Designing an antibody against a drug:proton antiporter

The target is a drug:proton antiporter from Pseudomonadota, or possibly one domain of it.

Target sequence: MSHPTFVLLYVDSPARSEKFYTKLLGTPAIESSPTFALFALQPGLMLGLWQRDGVEPAASAPAGGNELAFAVENNEAVLATDPDGHRLRVFAPAK

Starting antibody Fv, numbered sequentially along each chain: VH: QVQLVQSGAEVKKPGSSVKVSCKASGGILDDDIISWVRQAPGQGLEWMGGIFLEIRMTNYAQKFQGRVTITADESSAYMELSSLRSEDTAVYYCATLELIDNSLALLYWGQGTLVTVSS VL: DIQMTQSPSTLSASVGDRVTITCRASQNIRDYLAWYQQKPGKAPNLLIYKASKLHTGVPSRFSGSGSGTEFTLTISSLQPDDLATYYCQQNRYGVTFGQGTKVEVK

This is the structural model for those sequences.
């Protein structure tokens, strides 16, 4: 059985979101266009930022409904939102 | 134009920790990322890590993971290096990691802080 | 980790000479490369970003070229003020510096 290779977020502006995620991830997008930006997260896993208004079939949900969670040593919090309102969360993994 | 002013030189014993500060003036609060780079005597530059100031998210070079902690407040960034060894003797720089044409570059540098680790 | 290798390690040239420094990446970094100048006793200064784009205020005798895995910094006519160590830095996969090239002016 195949595993997912992309996580796709709907965004209003791929260019704006690309700038934010370049800073957040410390690495440039591996693909960039007016309608799509793609980041390699780890081997076999990518983050895609897809212009919501150009999605086919049409998006059934608004942008901003997702979260990205980052493992950290000793904290759990929503730190911020991305340009579309997706939450950026930190958490400490169970030992 | 951004000015970064670092704390003064330090002499530390092996096994201790050092915390170097980097104070931003003027428009430094508009910077997106503060990075730390060190340079041992006669050696090259080595990136240690950085902090995305907007959300205080940190990224560390693998070599320093577990020993380095980077933090920030409204006007300053801090780098703490623990379990010091003589090999950690170096000049430590803070610098702004700026997004220019969708590429990241180290634009404005502090003056450097000499940390000497000796018994 | 990505490795950045500069050559030569040291060079000595006369005022007016054309100087070329190379930088090789262990992986394809497209054009995500910067060049820095560090004068003795000073912090580094940005010269070139995005492989070939000259930073504001940098003299036009400096130029950069290359993409992928091979990159070149050129000083078209060496000046006494160019006594420095030069570093390449990739930023496609984190931040990694080359080991530096020391330029001495005869």
């Amino acid at each position: 059985m195949s595993h997912p290779t992309f996580v796709l977020l709907y965004v209003d502006s791929p260019a704006r979101s690309e700038k934010f995620y370049t800073k957040l991830l410390g690495t440039p997008a591996i693909e960039s266009s007016p309608t799509f930006a793609l980041f390699a997260l780890q081997p076999g896993l990518m983050l895609g930022l897809w212009q919501r208004d150009g999605v086919e079939p049409a998006a059934s949900a608004p942008a901003g409904g997702n979260e990205l969670a980052f493992a950290v040593e000793n904290n759990e919090a929503v730190l911020a939102t991305d340009p579309d309102g997706h939450r950026l969360r930190v958490f400490a993994p169970a030992k | 134009q951004v000015q970064l002013v670092q704390s003064g030189a330090e002499v530390k014993k092996p096994g201790s920790s050092v915390k170097v500060s980097c104070k931003a003036s003027g428009g430094i609060l508009d910077d997106d990322i503060i990075s730390w780079v060190r340079q041992a005597p006669g050696q090259g530059l080595e990136w240690m890590g950085g902090i995305f100031l907007e959300i205080r998210m940190t990224n560390y070079a693998q070599k320093f993971q577990g020993r380095v902690t980077i933090t920030a407040d409204e006007s300053s960034a801090y780098m703490e290096l623990s379990s010091l060894r003589s090999e950690d003797t170096a000049v430590y720089y803070c610098a702004t990691l700026e997004l220019i044409d969708n590429s990241l570059a180290l634009l404005y540098w502090g003056q450097g802080t000499l940390v000497t680790v000796s018994s | 980790d990505i490795q950045m290798t500069q050559s030569p390690s040291t060079l000595s040239a006369s005022v007016g000479d054309r100087v070329t420094i190379t930088c090789r990446a262990s992986q394809n970094i497209r054009d995500y490369l910067a060049w820095y100048q560090q004068k003795p006793g000073k912090a580094p200064n940005l010269l070139i970003y995005k492989a070939s784009k000259l930073h504001t205020g940098v003299p036009s005798r400096f130029s950069g070229s290359g993409s992928g895995t091979e990159f070149t910094l050129t000083i078209s006519s060496l000046q006494p003020d160019d006594l420095a160590t030069y570093y390449c830095q990739q930023n496609r996969y984190g931040v990694t510096f080359g080991q530096g090239t020391k330029v001495e002016v005869k």

The structures here are computed, and every effect on binding is a prediction rather than a measurement.

The first replacement, light Arg30→Thr, is computed to leave binding about level with the starting sequence, which remains the working design. This CDR-L1 arginine only grazes target Ala29 and Ile30. Threonine makes no lasting contact, but there seems to be little to lose.

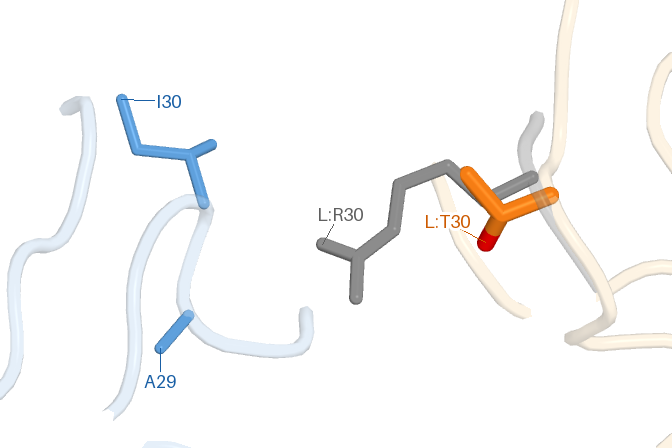
Light Arg30→Thr near target Ala29 and Ile30, with the old side chain gray, the new one orange and target residues blue. Only one of the repeated predictions is pictured each time, with dashes for its possible hydrogen bonds; the text goes by what most predictions agree on, which may be fewer bonds.

With light Arg30→Ser, the antibody is predicted to hold the target about as firmly, and arginine stays. Serine also gives up the glancing contacts. Elsewhere, heavy Asp31 gains a backbone hydrogen bond to target Lys23, with no evident net benefit.

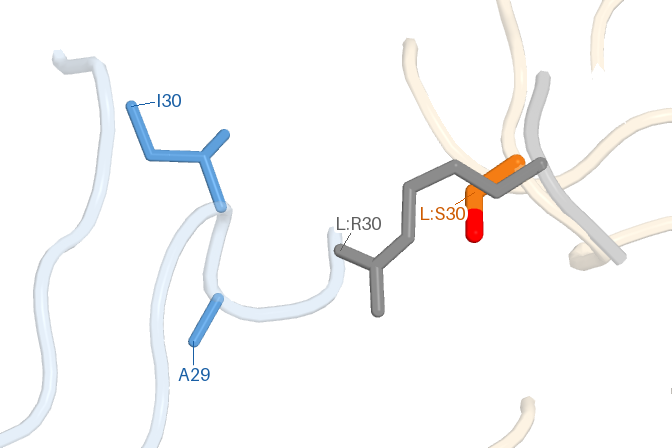
Light Arg30→Ser with target Ala29 and Ile30.

The heavy Leu104→Tyr variant should bind far less tightly than the working design, and is dropped. This CDR-H3 leucine rests against target Thr22 and Gly26, where a helix gives way to a loop. With tyrosine, the antibody has no reliable placement on the target, perhaps because the large, rigid ring cannot fit so close to the backbone.

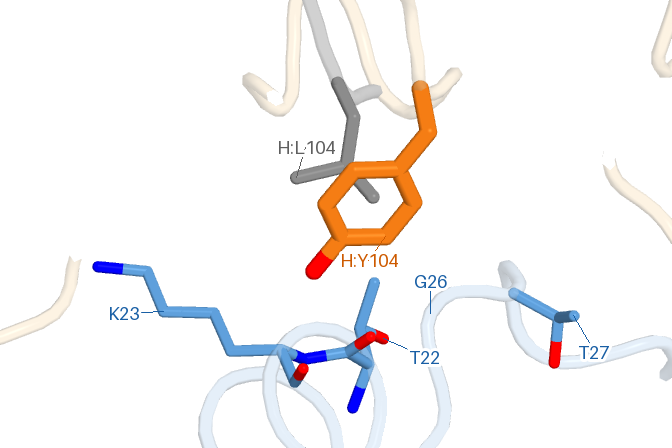
Heavy Leu104→Tyr with target Thr22, Lys23, Gly26 and Thr27.

In the heavy Leu104→Ser variant, predicted binding is greatly diminished, so leucine stays. No convincing complex forms, and small, polar serine probably cannot cover target Thr22 and Gly26 as leucine does. Together with tyrosine, this suggests a site suited to a medium-sized nonpolar side chain.

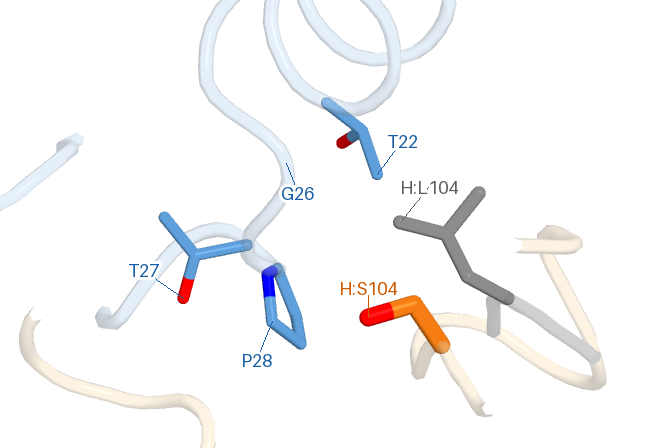
Heavy Leu104→Ser with target Thr22, Gly26, Thr27 and Pro28.

Heavy Leu99→Lys appears highly detrimental to modeled binding and is set aside. The leucine, also in CDR-H3, lies along the target helix at Lys19, Thr22 and Lys23. Those lysines have long hydrocarbon stems that suit a leucine, but their positive tips may repel another lysine. The variant's pose is too uncertain to confirm this.

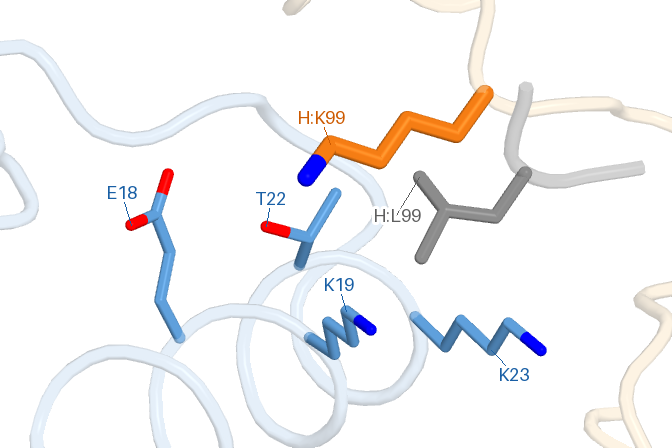
Heavy Leu99→Lys with target Glu18, Lys19, Thr22 and Lys23.

Computed against the working design, heavy Leu107→Gly is positive for binding and is carried forward. Neither residue at this CDR-H3 position keeps in touch with the target, so contacts do not explain the gain. Glycine allows backbone shapes that leucine does not, which might help the loop settle.

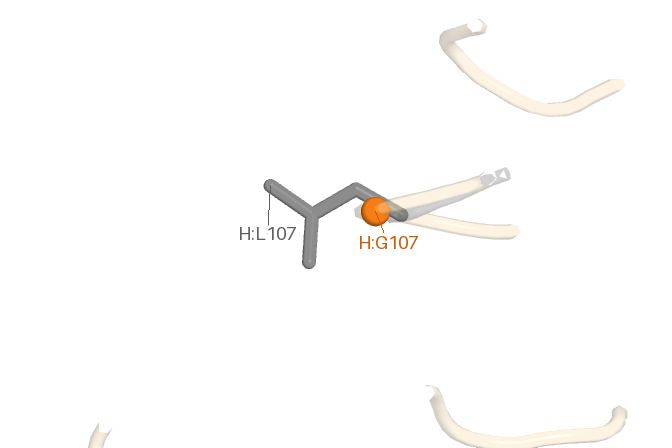
Heavy Leu107→Gly, with no target residue near enough to draw.

With heavy Leu99→Phe, the antibody is expected to hold on about as firmly as the working design, which keeps leucine. The ring still meets target Lys19 and Thr22, but trades Lys23 for Glu18. This stretch of helix seems to accept extra nonpolar bulk much more readily than a positive charge.

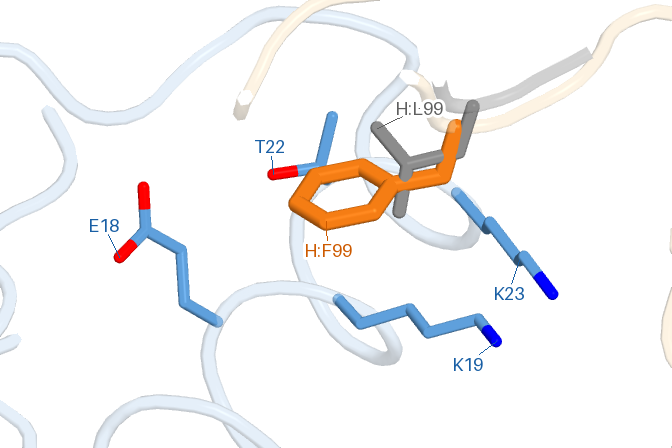
Heavy Leu99→Phe with target Glu18, Lys19, Thr22 and Lys23.

The heavy Glu54→Arg + heavy Leu99→Arg + heavy Leu104→Asp + light Gly94→Pro variant should bind far less tightly, and is discarded. Both leucines that sit against target Thr22 become charged, and no dependable pose emerges. That is a plausible cause, though not an isolated one. Heavy Glu54 and light Gly94 only skim target Phe20 and Gly26, respectively, yet reversing a charge or stiffening a loop could matter too.

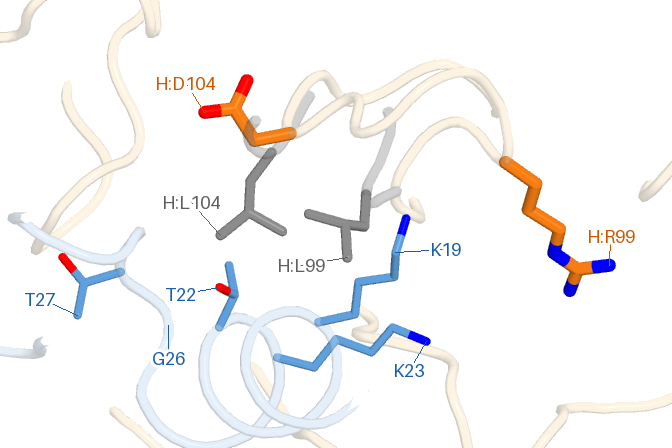
Heavy Leu99→Arg + heavy Leu104→Asp, overlaid on the earlier pose, with target Lys19, Thr22, Lys23, Gly26 and Thr27.

For heavy Phe52→Val + heavy Glu54→Ser + heavy Ile55→Gly + light Arg92→Leu, predicted binding is sharply diminished, and none is kept. In CDR-H2, heavy Phe52 covers target Phe20, Lys23 and Leu24, while heavy Ile55 reaches target Leu24 and Ala80. Shrinking both probably strips away much of that nonpolar packing. Light Arg92 normally makes a backbone hydrogen bond to target Thr27, whose fate is unclear because the variant cannot be placed reliably.

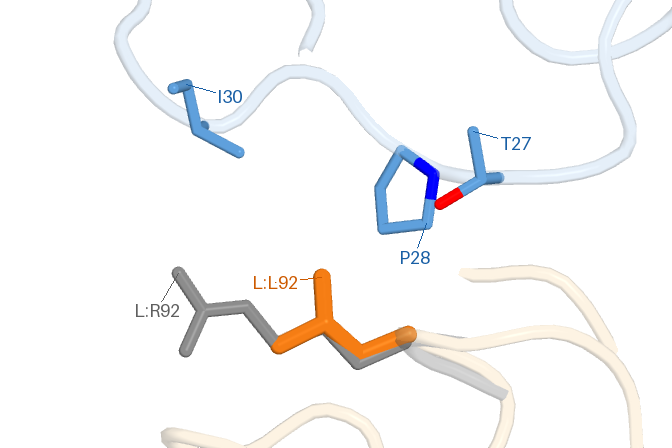
Light Arg92→Leu, overlaid on the earlier pose, with target Thr27, Pro28 and Ile30.

Heavy Phe52→Tyr + heavy Glu54→Val + heavy Asn59→Ile + heavy Leu99→Phe appears very harmful to computed binding and is left behind. Heavy Phe99 is tolerated alone, which points to the other replacements or their combination. Tyrosine may push a hydroxyl into the greasy patch at target Phe20 and Leu24, while valine and isoleucine replace polar residues at its rim. Without a trustworthy pose, the cause stays open.

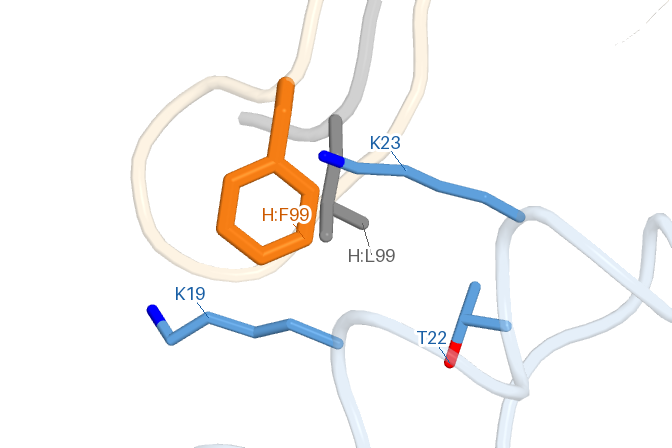
Heavy Leu99→Phe, overlaid on the earlier pose, with target Lys19, Thr22 and Lys23.

The computed effect of heavy Ile33→Gly + heavy Glu54→Ser + light Arg30→Asn + light Asn91→Asp is strongly negative for binding, so the working design stands. Glycine removes the CDR-H1 side chain that leans on target Lys23. Light Arg30, which in the working design now hydrogen bonds to the backbone of target Ile30, is shortened, and light Asp91 puts a charge near target Pro28. Any of these could contribute, and no clear bound arrangement emerges.

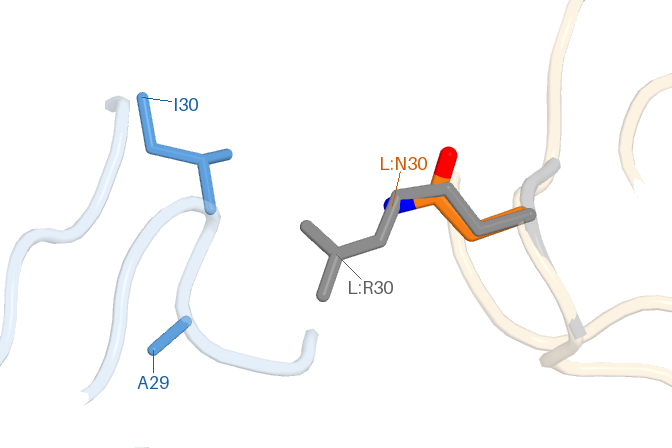
Light Arg30→Asn, overlaid on the earlier pose, with target Ala29 and Ile30.

With heavy Ile33→Val + heavy Ile55→Val + heavy Arg56→Gly + light Arg92→Phe, the predicted hold is about as firm, and the set is not adopted. Heavy Val33 still meets target Lys23. Heavy Val55 keeps target Leu24 and Ala80 and adds Phe20, Leu79 and Leu88, while heavy Gly56 just brushes Leu79. Light Phe92 retains the hydrogen bond to target Thr27, presumably because a backbone bond can survive a very different side chain.

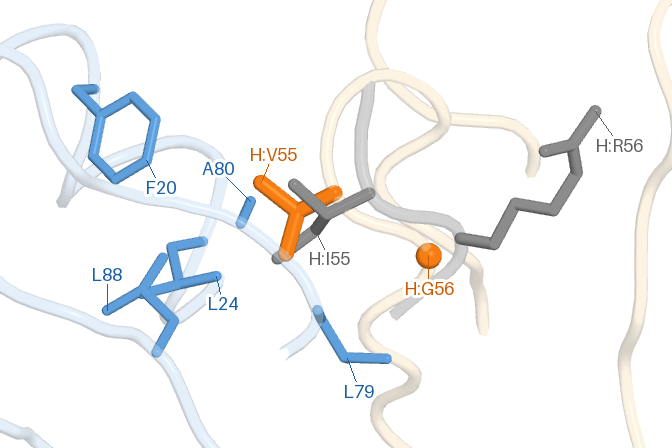
Heavy Ile55→Val + heavy Arg56→Gly with target Phe20, Leu24, Leu79, Ala80 and Leu88.

The heavy Met57→Phe variant should bind more tightly, and it becomes the working design. This CDR-H2 methionine spans target Leu24 on the helix and Phe70 on a strand. Phenylalanine keeps both and also reaches target Val90, so its broad, rigid ring probably fills this hydrophobic surface better. Elsewhere, heavy Leu104 picks up target Thr27, and heavy Ile55 lets go of target Leu24.

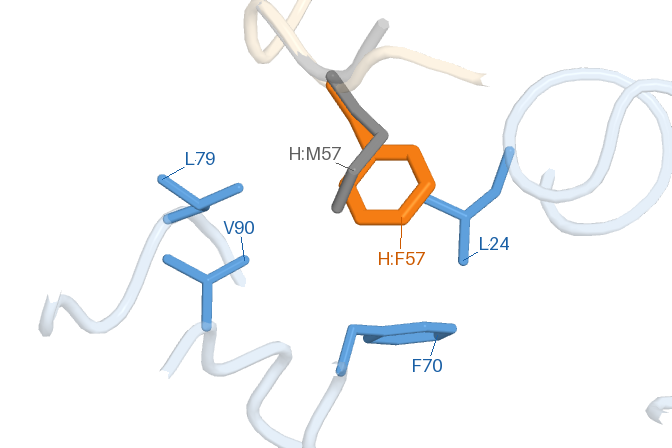
Heavy Met57→Phe with target Leu24, Phe70, Leu79 and Val90.

In the heavy Asp32→Tyr variant, modeled binding is diminished, so aspartate stays. In the working design, this CDR-H1 residue sits against target Lys23 and forms a salt bridge with it. Uncharged tyrosine makes no stable contact in its place, which suggests that pairing the lysine's charge is worth more here than added bulk.

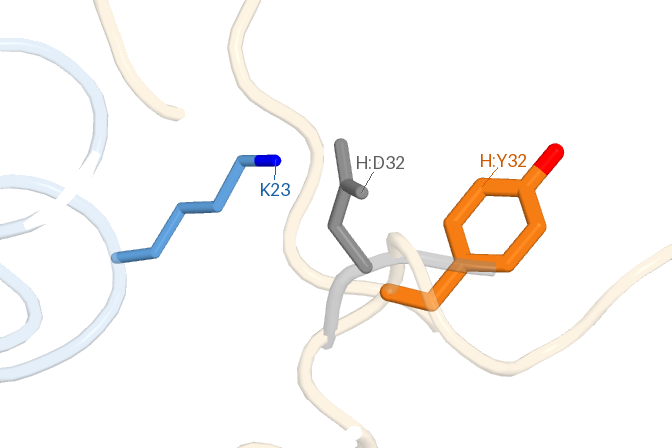
Heavy Asp32→Tyr with target Lys23.

Heavy Ile28→Phe + heavy Ile55→Val + heavy Ile100→Leu + light Val95→Gln appears beneficial to predicted binding, and the whole set is carried forward. Heavy Val55 keeps target Ala80 and adds Phe20, and light Gln95 comes just within reach of target Gly26. Heavy positions 28 and 100 have no lasting target contact before or after.

Meanwhile, heavy Asp31 takes over the salt bridge to target Lys23 and adds a backbone hydrogen bond to it. Heavy Asp32 loses its hold on that lysine, and heavy Leu104 loses target Thr27. No single replacement can take the credit, and heavy Val55 also features in an earlier set that brings no gain.

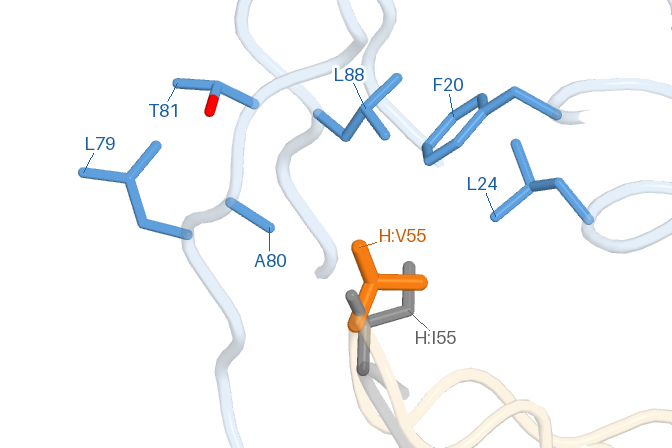
Heavy Ile55→Val with target Phe20, Leu24, Leu79, Ala80, Thr81 and Leu88.

Computed against the working design, heavy Val55→Leu + heavy Thr58→Ser + heavy Asn102→Tyr + heavy Leu104→Asn is strongly negative for binding and is dropped. The variant has no credible pose. Putting polar asparagine against target Thr22 and Gly26 fits the earlier losses at heavy position 104. However, the longer heavy Leu55 could also crowd target Phe20 and Ala80, and heavy Tyr102 adds bulk where asparagine only skims target Glu18, Lys19 and Pro28. Heavy Thr58 has no regular contact to lose.

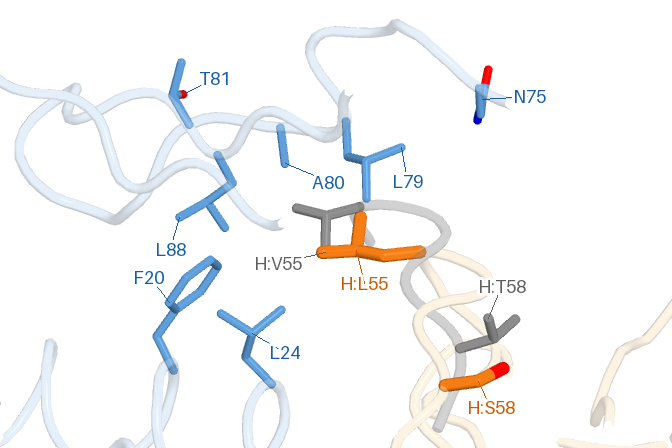
Heavy Val55→Leu + heavy Thr58→Ser with target residues including Phe20, Leu24, Leu79 and Ala80.

With heavy Phe52→Leu + heavy Leu99→Phe + heavy Asn102→His + heavy Leu104→Asn, the antibody is predicted to hold far less firmly, and the working design is unchanged. Heavy His102 rests against target Glu18 and hydrogen bonds to it, and heavy Asn104 bonds to the backbone of target Thr22. But the leucine's packing against target Thr22 and Gly26 is gone, heavy Leu52 misses target Phe20, and heavy Phe99 again shifts from target Lys23 to Glu18. The new hydrogen bonds apparently do not repay the lost nonpolar contact.

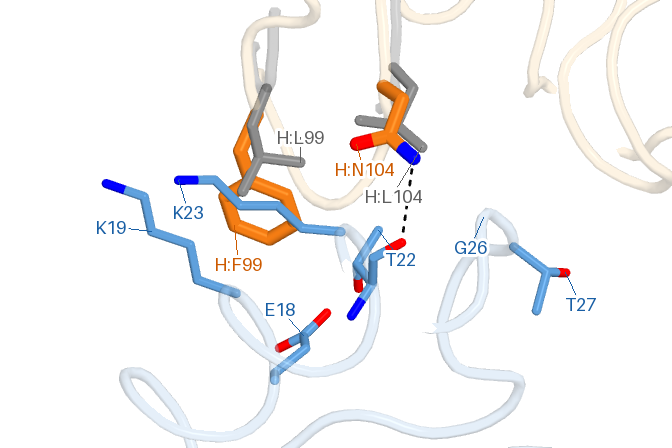
Heavy Leu99→Phe + heavy Leu104→Asn with target Glu18, Lys19, Thr22, Lys23, Gly26 and Thr27.

The heavy Phe52→Gly + heavy Leu104→Ser + light Arg92→Phe + light Gln95→Thr variant should bind far less tightly, and is not kept. It removes the ring that covers target Phe20, Lys23 and Leu24, and includes a serine that is damaging even alone. The light replacements, near target Gly26 and Thr27, may matter less, but no well-defined complex emerges to show their part.

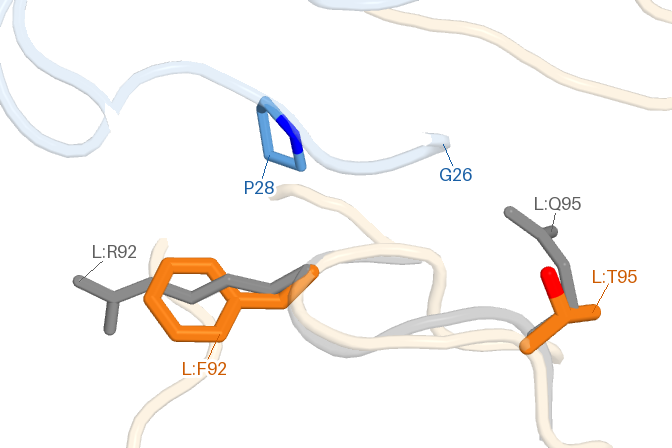
Light Arg92→Phe + light Gln95→Thr, overlaid on the earlier pose, with target Gly26 and Pro28.

The best design overall carries heavy Ile28→Phe + heavy Ile55→Val + heavy Met57→Phe + heavy Ile100→Leu + heavy Leu107→Gly + light Val95→Gln. It is predicted to bind far better than the start, with moderate confidence in the modeled interface.

Final sequence: VH: QVQLVQSGAEVKKPGSSVKVSCKASGGFLDDDIISWVRQAPGQGLEWMGGIFLEVRFTNYAQKFQGRVTITADESSAYMELSSLRSEDTAVYYCATLELLDNSLALGYWGQGTLVTVSS VL: DIQMTQSPSTLSASVGDRVTITCRASQNIRDYLAWYQQKPGKAPNLLIYKASKLHTGVPSRFSGSGSGTEFTLTISSLQPDDLATYYCQQNRYGQTFGQGTKVEVK

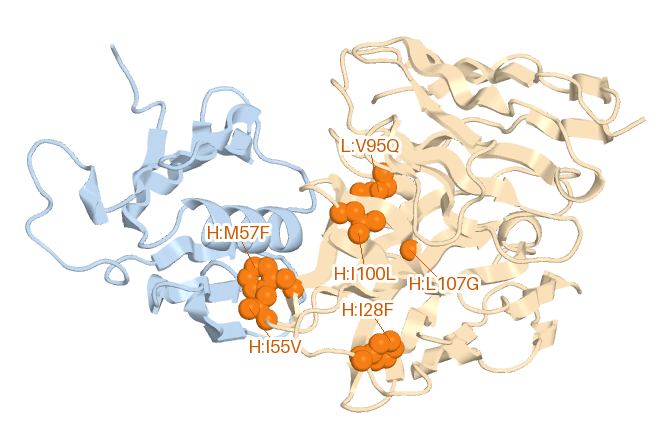
The final complex, with the target pale blue, the antibody pale orange and side chains that differ from the start as orange spheres.

The predictions favor a binder whose heavy chain lays nonpolar side chains along the target helix from Lys19 to Leu24 and onto the neighboring strands. In CDR-H2, that means phenylalanine at heavy 52 over target Phe20, Lys23 and Leu24, valine or isoleucine at heavy 55 by target Ala80, and phenylalanine at heavy 57 reaching target Phe70 and Val90. In CDR-H3, heavy 99 takes leucine or phenylalanine, while heavy 104 favors leucine over every alternative tried.

Around that core, the models favor an aspartate at heavy 31 or 32 to pair with target Lys23, and isoleucine or valine at heavy 33 to rest against it. In the final design, heavy Glu54 lies against target Phe20 and heavy Asn59 hydrogen bonds to the backbone of target Leu24. The light chain holds the adjoining loop, with light Tyr32 on target Pro28 and a backbone hydrogen bond from light 92 to target Thr27.

The predictions argue against a positive charge at heavy 99, a polar or oversized residue at heavy 104, and leaving target Lys23 without an acidic partner. They also discourage replacing heavy Phe52 or trading nonpolar packing for hydrogen bonds, though that evidence comes only from variants with several replacements.